Researcher: The target is an ArnR1-like winged helix-turn-helix domain-containing protein from Methanosarcina, possibly just one domain of it: MLPTKRYALIYFESVDSYKDYFESTVGEELVLKRRSRTDIAVDILRVAMNGAKKTHIVYEVNLNFNIAQKYLEMLKEKELIRHENGVFITTDKGKVFQEMAKELKL

The starting design is an 86-residue minibinder: PESYRVRIVMIPDEDEDEDEDEDEDEGRYTVDAELSGEELRVFLELGPRLSRRKFRRLMRKALRWARGGGRKAMSLFLDFLRIAFQ

Co-folded model of the target and the binder:
């Protein structure tokens, strides 16, 4: 009963080609007109820090109901938010996610 | 379905060492985790979208939250990549 394991040794190497590609391909105007998925997730987690009902999240984050439901289901599945008695509350993992999102923007 | 034992070796950037206020003890470190094929694929495809500095800093935050648990840290790190870049 030995588990089958495979080793992968991964070297991380920084490459700036991603930034150059993004700036030359997508265009600044397109980026400015759309909130990122990370921004929306962070906003939901911010609103839910002390508990929030779905309707409050929809209003405060300026989302339609179907989009908000999709994000809430995804955030709950990833354990970034929990749902108790109709109230959504950001978890400790969700708080760390917010910190990571701040770091990404720097 | 196969799983992969992954070891990620974080090598400090010389510029980062000076900037980070980190003492000498933050040098090289490793993260060990068992990943599914899907998780490894996410890591290899999306991880390089981060600069080396951001990769190291984000992983450090995940490790601190996970109290050094490699699997737990990788789970959070991969979920972040999926949300940010998928």
């Amino acid at each position: 009963m030995l588990p089958t394991k495979r080793y992968a040794l991964i070297y991380f190497e920084s490459v700036d080609s991603y930034k150059d590609y993004f700036e030359s391909t997508v265009g600044e105007e397109l980026v400015l007109k759309r909130r990122s998925r990370t921004d929306i997730a962070v906003d939901i987690l911010r609103v839910a820090m002390n508990g929030a009902k779905k309707t409050h999240i929809v209003y405060e984050v300026n989302l339609n109901f179907n989009i908000a439901q999709k994000y809430l289901e995804m955030l709950k599945e990833k354990e970034l938010i929990r749902h108790e008695n109709g109230v959504f509350i950001t978890t400790d993992k969700g708080k760390v996610f917010q910190e990571m999102a701040k770091e990404l923007k720097l | 379905p196969e799983s992969y034992r992954v070891r990620i070796v974080m090598i400090p950037d010389e510029d980062e060492d000076e900037d980070e206020d980190e003492d000498e003890d933050e040098g090289r470190y490793t993260v060990d985790a068992e990943l599914s094929g899907e998780e490894l694929r996410v890591f290899l495809e999306l991880g390089p979208r981060l600069s080396r500095r951001k990769f190291r800093r984000l992983m450090r935050k995940a490790l601190r939250w996970a109290r050094g648990g490699g699997r737990k840290a990788m789970s959070l790190f991969l979920d972040f990549l999926r949300i940010a870049f998928q």

Where does it sit?

Modeller: Mainly against the target helix running through K93, V96, F97, M100, E103 and L104, with its second and third helices making most of the contact. Binder L58, W65, L76, F80 and I83 supply hydrophobic packing, while binder R57 pairs with target E103, and binder D79 with target K78 and K93. All structures and outcomes here are computed, and none is confirmed by experiment.

Researcher: Which way does E2K shift predicted affinity?

Modeller: Neither way; it is likely about unchanged. This binder loop position has no steady target contact with either charge. The pose moves and binder R53 gains a salt bridge to target E103, without a net benefit. The starting design remains the current lead.

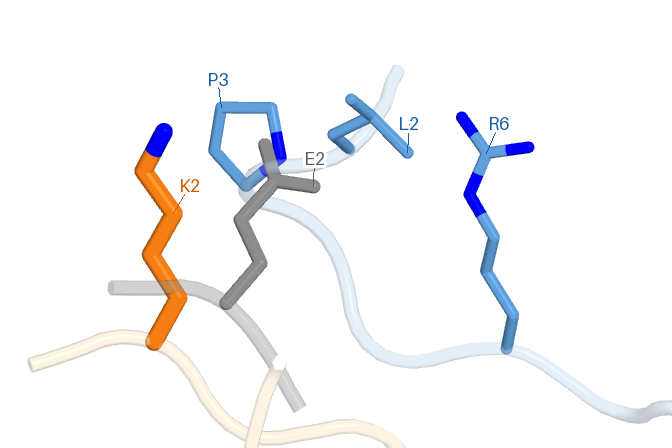
E2K near target L2, P3 and R6, with the old side chain gray, the new one orange and target residues blue. Each close-up shows one of several predicted models, with close polar atoms joined by dashes; only those that persist from model to model count as bonds in the text.

Researcher: Does S51I leave binding intact?

Modeller: No, the prediction is far worse, so the change is dropped. Binder S51 has no steady target contact, yet isoleucine leaves the complex without a reliable pose. A small polar residue may help this loop lead into the second helix, where a branched one fits poorly.

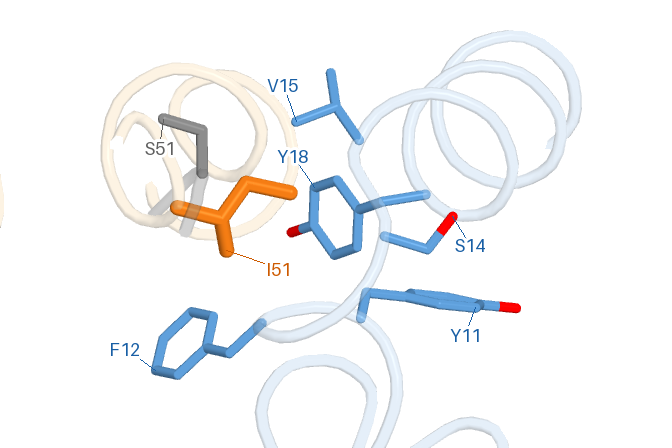
S51I with target Y11, F12, S14, V15 and Y18.

Researcher: Should F55Y count as a gain-of-binding variant?

Modeller: No, it is predicted to be neutral and is not kept. The pose shifts, but neither ring at this position in the binder's second helix holds a steady target contact. Tyrosine preserves the aromatic bulk, which may explain the tolerance.

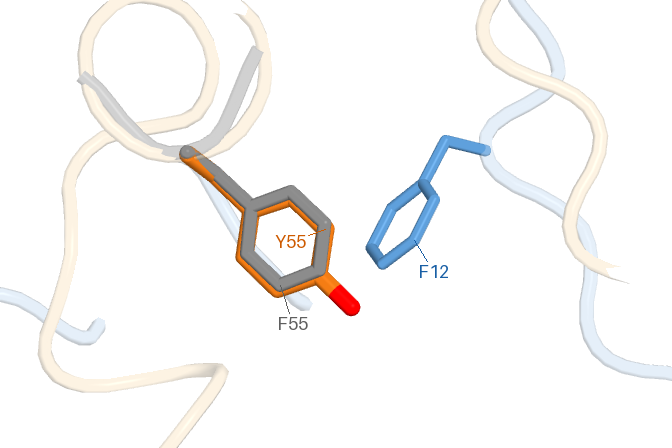
F55Y beside target F12.

Researcher: In which direction does E2P move affinity?

Modeller: Upward, by the prediction, and it becomes the current lead. The glutamate has no steady contact, and proline only grazes target D16 in a shifted pose. That explains little. Since lysine is neutral here, proline's stiffening of the binder's end is a likelier cause than removal of the negative charge.

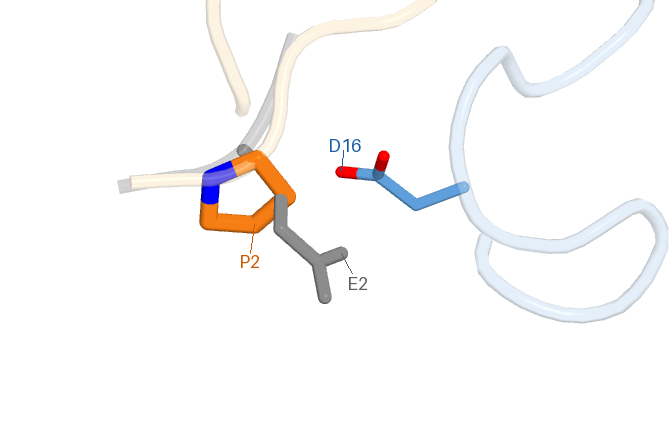
E2P near target D16.

Researcher: Does binding hold up with S3R/D13E/K61R?

Modeller: No, it is predicted to weaken, and the lead stands. Binder R3 turns a glancing loop contact into a backbone hydrogen bond with target V15, while position 13 stays out of contact. In the second helix, K61 packs against target E99, M100 and E103; arginine packs against V96, E99 and M100 and forms salt bridges to both glutamates. However, binder K54 loses its hydrogen bond to the backbone of target L106. New polar contacts do not ensure a gain, and no single change can be blamed.

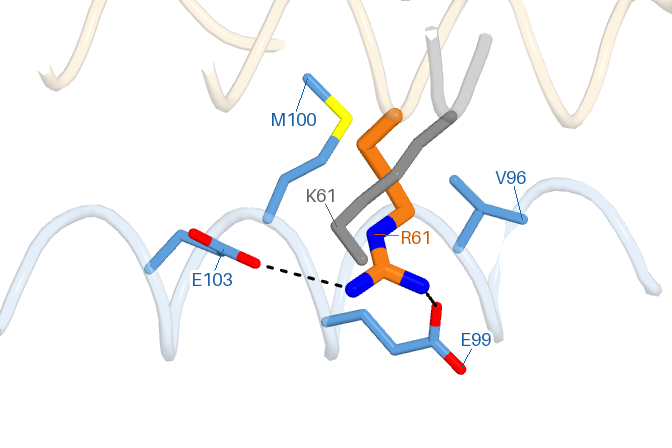
K61R with target V96, E99, M100 and E103.

Researcher: Is L58F a gain-of-binding variant?

Modeller: No, the predicted loss is large, and it is set aside. Binder L58 rests on target M100 and E103 from the second helix, and with phenylalanine no dependable pose emerges. The rigid, larger ring probably does not fit the space leucine fills.

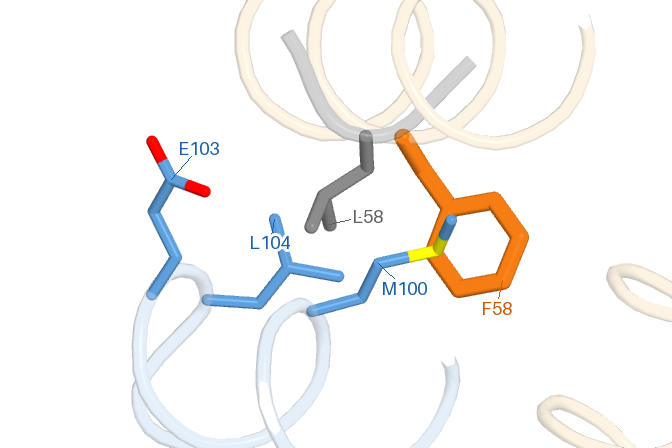
L58F with target M100, E103 and L104.

Researcher: Where does R82E take affinity?

Modeller: Upward; affinity likely rises, and this becomes the current lead. Binder R82, in the third helix, puts a positive charge close to target K78. Glutamate forms a salt bridge with that lysine as the pose adjusts, plausibly replacing repulsion with attraction.

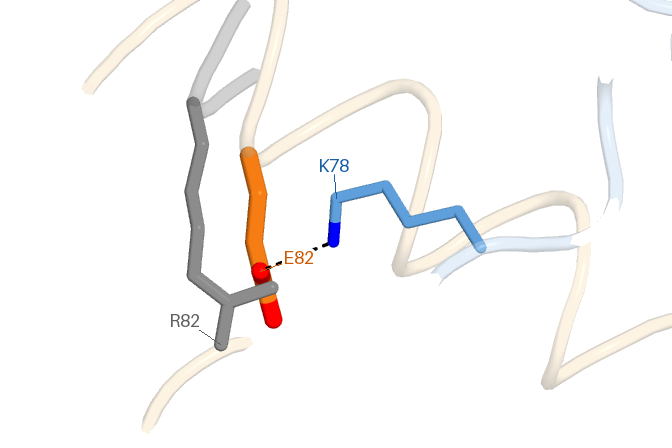
R82E beside target K78.

Researcher: Does S3T/G69E/S75D leave binding intact?

Modeller: Yes, and the predicted improvement is large, so all three join the current lead. Binder position 3 has no steady contact before or after. E69, at the end of the second helix, comes near the like charge of target D92, and D75 only brushes target K93, as serine does. The gains appear elsewhere in a shifted pose: binder R71 forms a salt bridge with target E79, and binder L76 reaches target F97. The changes may reposition the region joining the two helices, but the credit belongs to the set.

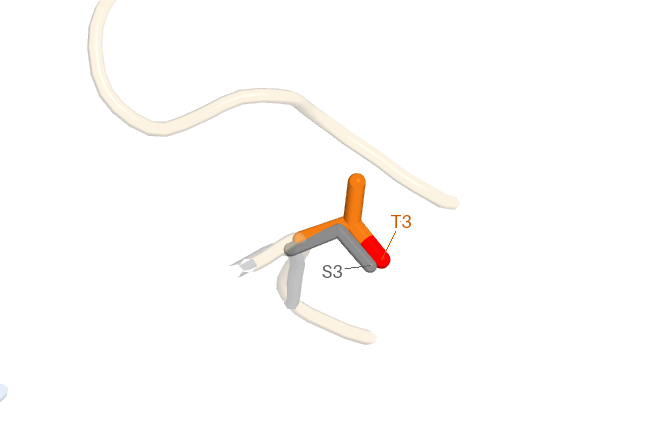
S3T, with no target residue close enough to be drawn.

Researcher: Should L50I/R57K/F77L be considered a gain in binding?

Modeller: No, it is predicted to lose heavily and is discarded. Binder L50 lightly touches target F12, V15 and L104 from its loop, whereas isoleucine packs on L104 alone. K57 keeps arginine's packing and salt bridge with target E103, and position 77 still just grazes target M100. Yet the new R71 bridge and L76 contact with F97 disappear, and binder E69 moves away from target D92. Conservative swaps can apparently disturb distant contacts together.

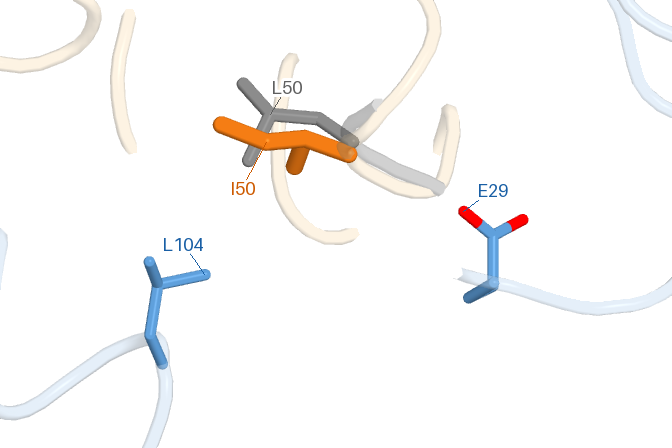
L50I with target E29 and L104.

Researcher: Which way does F85H push affinity?

Modeller: Sharply downward in the prediction, so phenylalanine stays. Binder F85, in the third helix, only skims target L104, and histidine loses even that. The pose shifts, breaking binder K54's hydrogen bond to target L106 and the R71 bridge. The hydrophobic ring may support the binder's own packing.

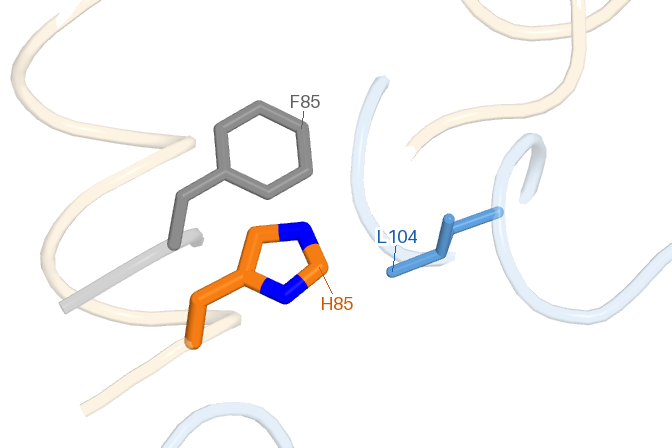
F85H near target L104.

Researcher: Does binding survive E82R?

Modeller: It is predicted to suffer greatly, so glutamate stays. The reversal trades the salt bridge with target K78 for like charges side by side, and the R71 bridge goes too. With the earlier R82E step, this supports a preference for negative over positive charge here.

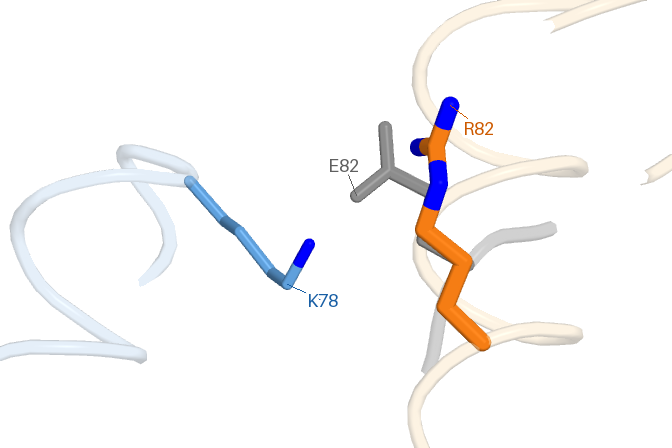
E82R beside target K78.

Researcher: Does L40M/F43Y/F55K gain binding?

Modeller: No, it is predicted to be far worse, with no trustworthy pose, and is not kept. Binder L40 and F43, in the first helix, have no steady target contact in the current lead, but F55 now packs against target F12. Replacing that ring with a charged chain is a plausible cause, though the other changes could disturb the fold.

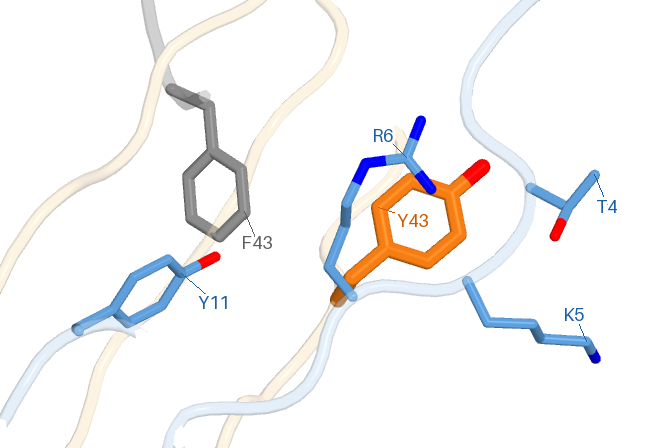
F43Y with target T4, K5, R6 and Y11.

Researcher: What direction does affinity take with R53W?

Modeller: Downward; a large drop is expected, and the lead stands. Neither residue at this second-helix position contacts the target steadily. Even so, the pose moves, binder R57 stops packing on target E103, and the R71 bridge is lost. The local contacts do not explain why.

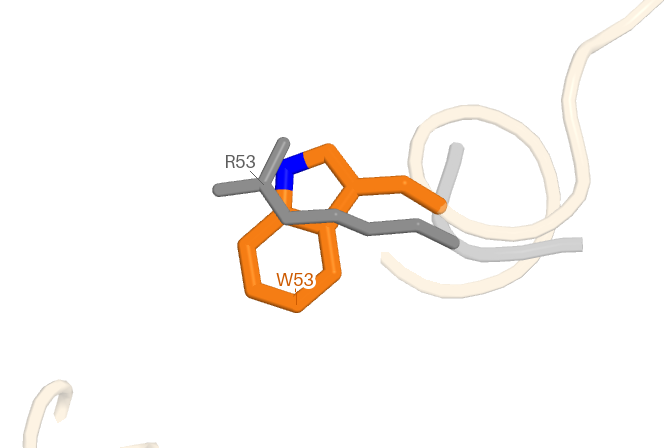
R53W, with no target residue close enough to be drawn.

Researcher: Does F55N leave binding intact?

Modeller: No, predicted binding is badly impaired, and the change is dropped. Binder F55 packs on target F12, and the small polar asparagine yields no reliable pose. Tyrosine's tolerance in the starting design and the loss with the lysine-containing set both fit a need for an aromatic or similarly bulky hydrophobic group.

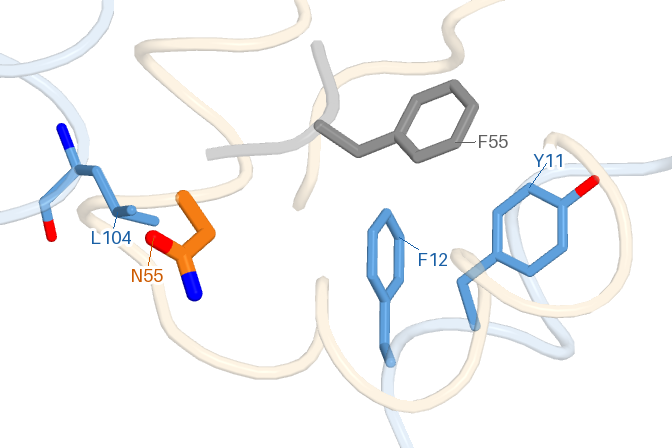
F55N with target Y11, F12 and L104.

Researcher: Is P48A a gain-of-binding variant?

Modeller: No, a large loss is predicted, so proline stays. Binder P48, in the first helix, just brushes target V15. In the shifted pose, alanine and binder L44 both pack on target F22, but the R71 bridge is gone. Proline may set a backbone shape that matters more than the added packing.

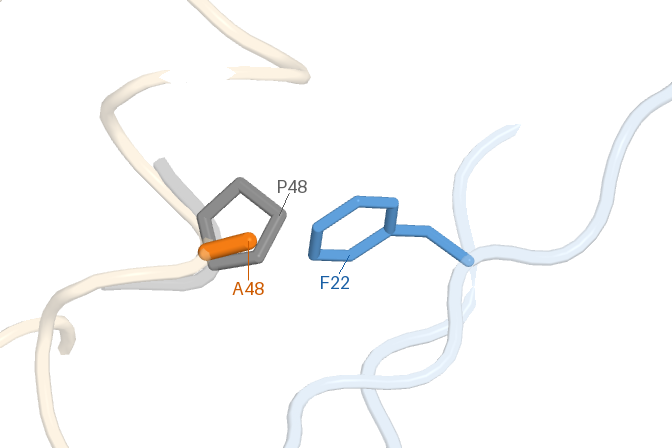
P48A beside target F22.

Researcher: How does P48R/R52Q/I83V shift affinity?

Modeller: Far downward in the prediction, and none of it is carried forward. Binder R48 loses proline's light touch on target V15, and Q52, in the second helix, loses arginine's packing on target F12. V83 keeps isoleucine's backbone hydrogen bond to target R37 and its packing on M74, K78 and F97, and also packs on R37. The pose shifts and the R71 bridge breaks. Losing proline is a suspect, given P48A, but is not isolated here.

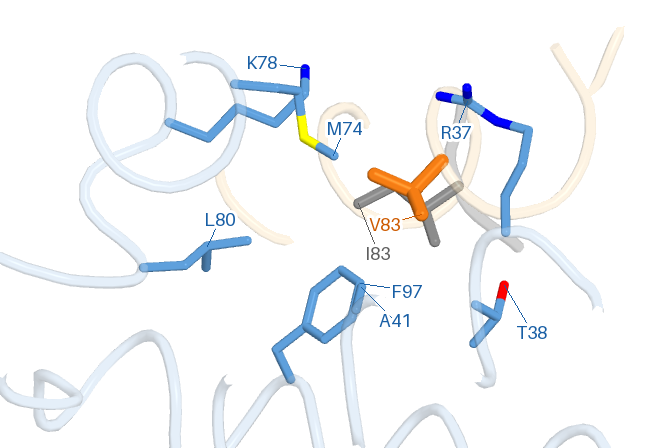
I83V with target R37, M74, K78, F97 and neighbouring residues.

Researcher: Is binding preserved with D75E?

Modeller: No, it is predicted to weaken, and aspartate stays. Binder D75, early in the third helix, grazes target K93, while the longer glutamate makes no steady contact. The R71 bridge and L76's packing on target F97 both vanish. Since the charge is the same, side-chain length or local backbone geometry probably matters.

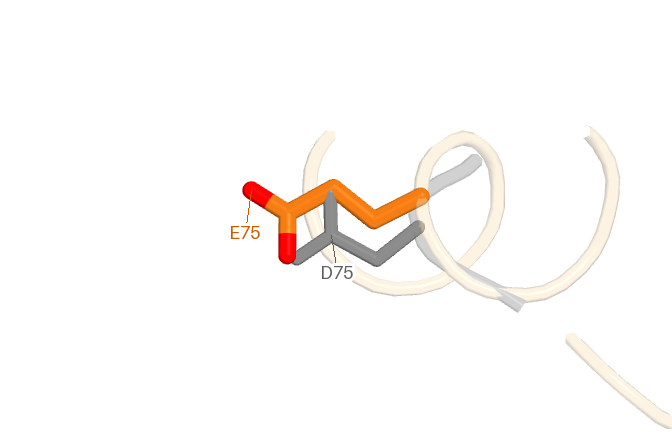
D75E, with no target residue close enough to be drawn.

Researcher: Should R52E/D79F/F80L count as gaining binding?

Modeller: No, it is predicted to lose a great deal, and the lead stands. Binder position 52 moves from target F12 to R6 and Y7. In the third helix, F79 gives up aspartate's salt bridges with target K78 and K93 for packing on M74, K78, L80 and F97. Binder L80 retains phenylalanine's partners, target F97, M100, A101 and L104. In the shifted pose, binder L58 and A62 gain packing and D75 pairs with target K78, but binder K61 leaves target E99 and E103. The added contacts seem not to repay those lost, though the changes cannot be separated.

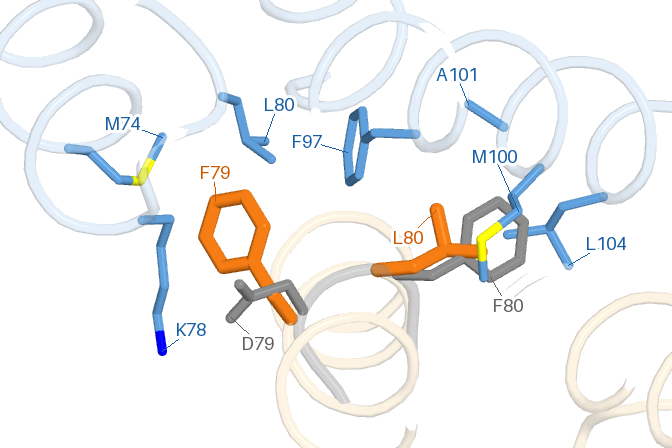
F80L and D79F with target M74, K78, L80, F97, M100, A101 and L104.

Researcher: Which design is best overall?

Modeller: The one carrying E2P/S3T/G69E/S75D/R82E, with a confidently modelled interface and far better predicted binding than the start: PPTYRVRIVMIPDEDEDEDEDEDEDEGRYTVDAELSGEELRVFLELGPRLSRRKFRRLMRKALRWARGEGRKAMDLFLDFLEIAFQ

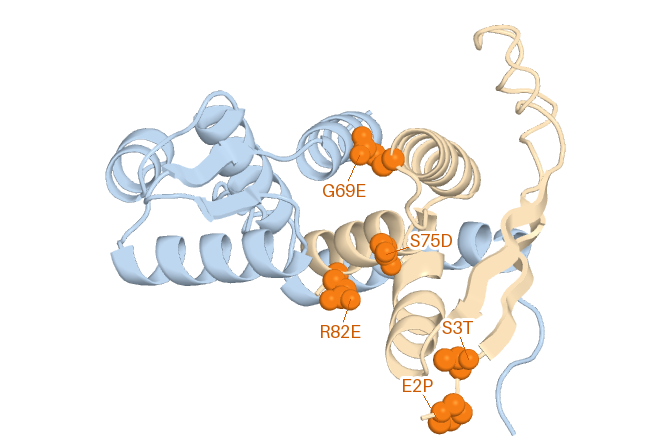
The final complex, with the target pale blue, the binder pale orange and side chains that differ from the start as orange spheres.

Researcher: What does this target want from a binder?

Modeller: The predictions favor hydrophobic packing with complementary charges around it. Binder L58, W65, L76, F80 and I83 cover the surface formed by target M74, V96, F97, M100, A101 and L104, with leucine preferred over phenylalanine at 58. An aromatic residue at binder 55 joins R52 against target F12.

Around that core, they favor acidic residues at binder 79 and 82 facing target K78, with D79 also reaching K93. Basic residues at binder 57 and 61 lie along target E103 and E99, and binder R71 pairs with target E79. That bridge is missing from many weaker variants, though it does not rescue R52E/D79F/F80L. Binder K54 and the backbone of I83 add hydrogen bonds to the target's L104 and L106 backbone and to R37, respectively.

The predictions also favor keeping binder P2, P48, S51, R53, D75 and F85, despite their minimal target contact. They disfavor a positive charge at 82, a small polar residue at 55, and added bulk at 51, 53 or 58.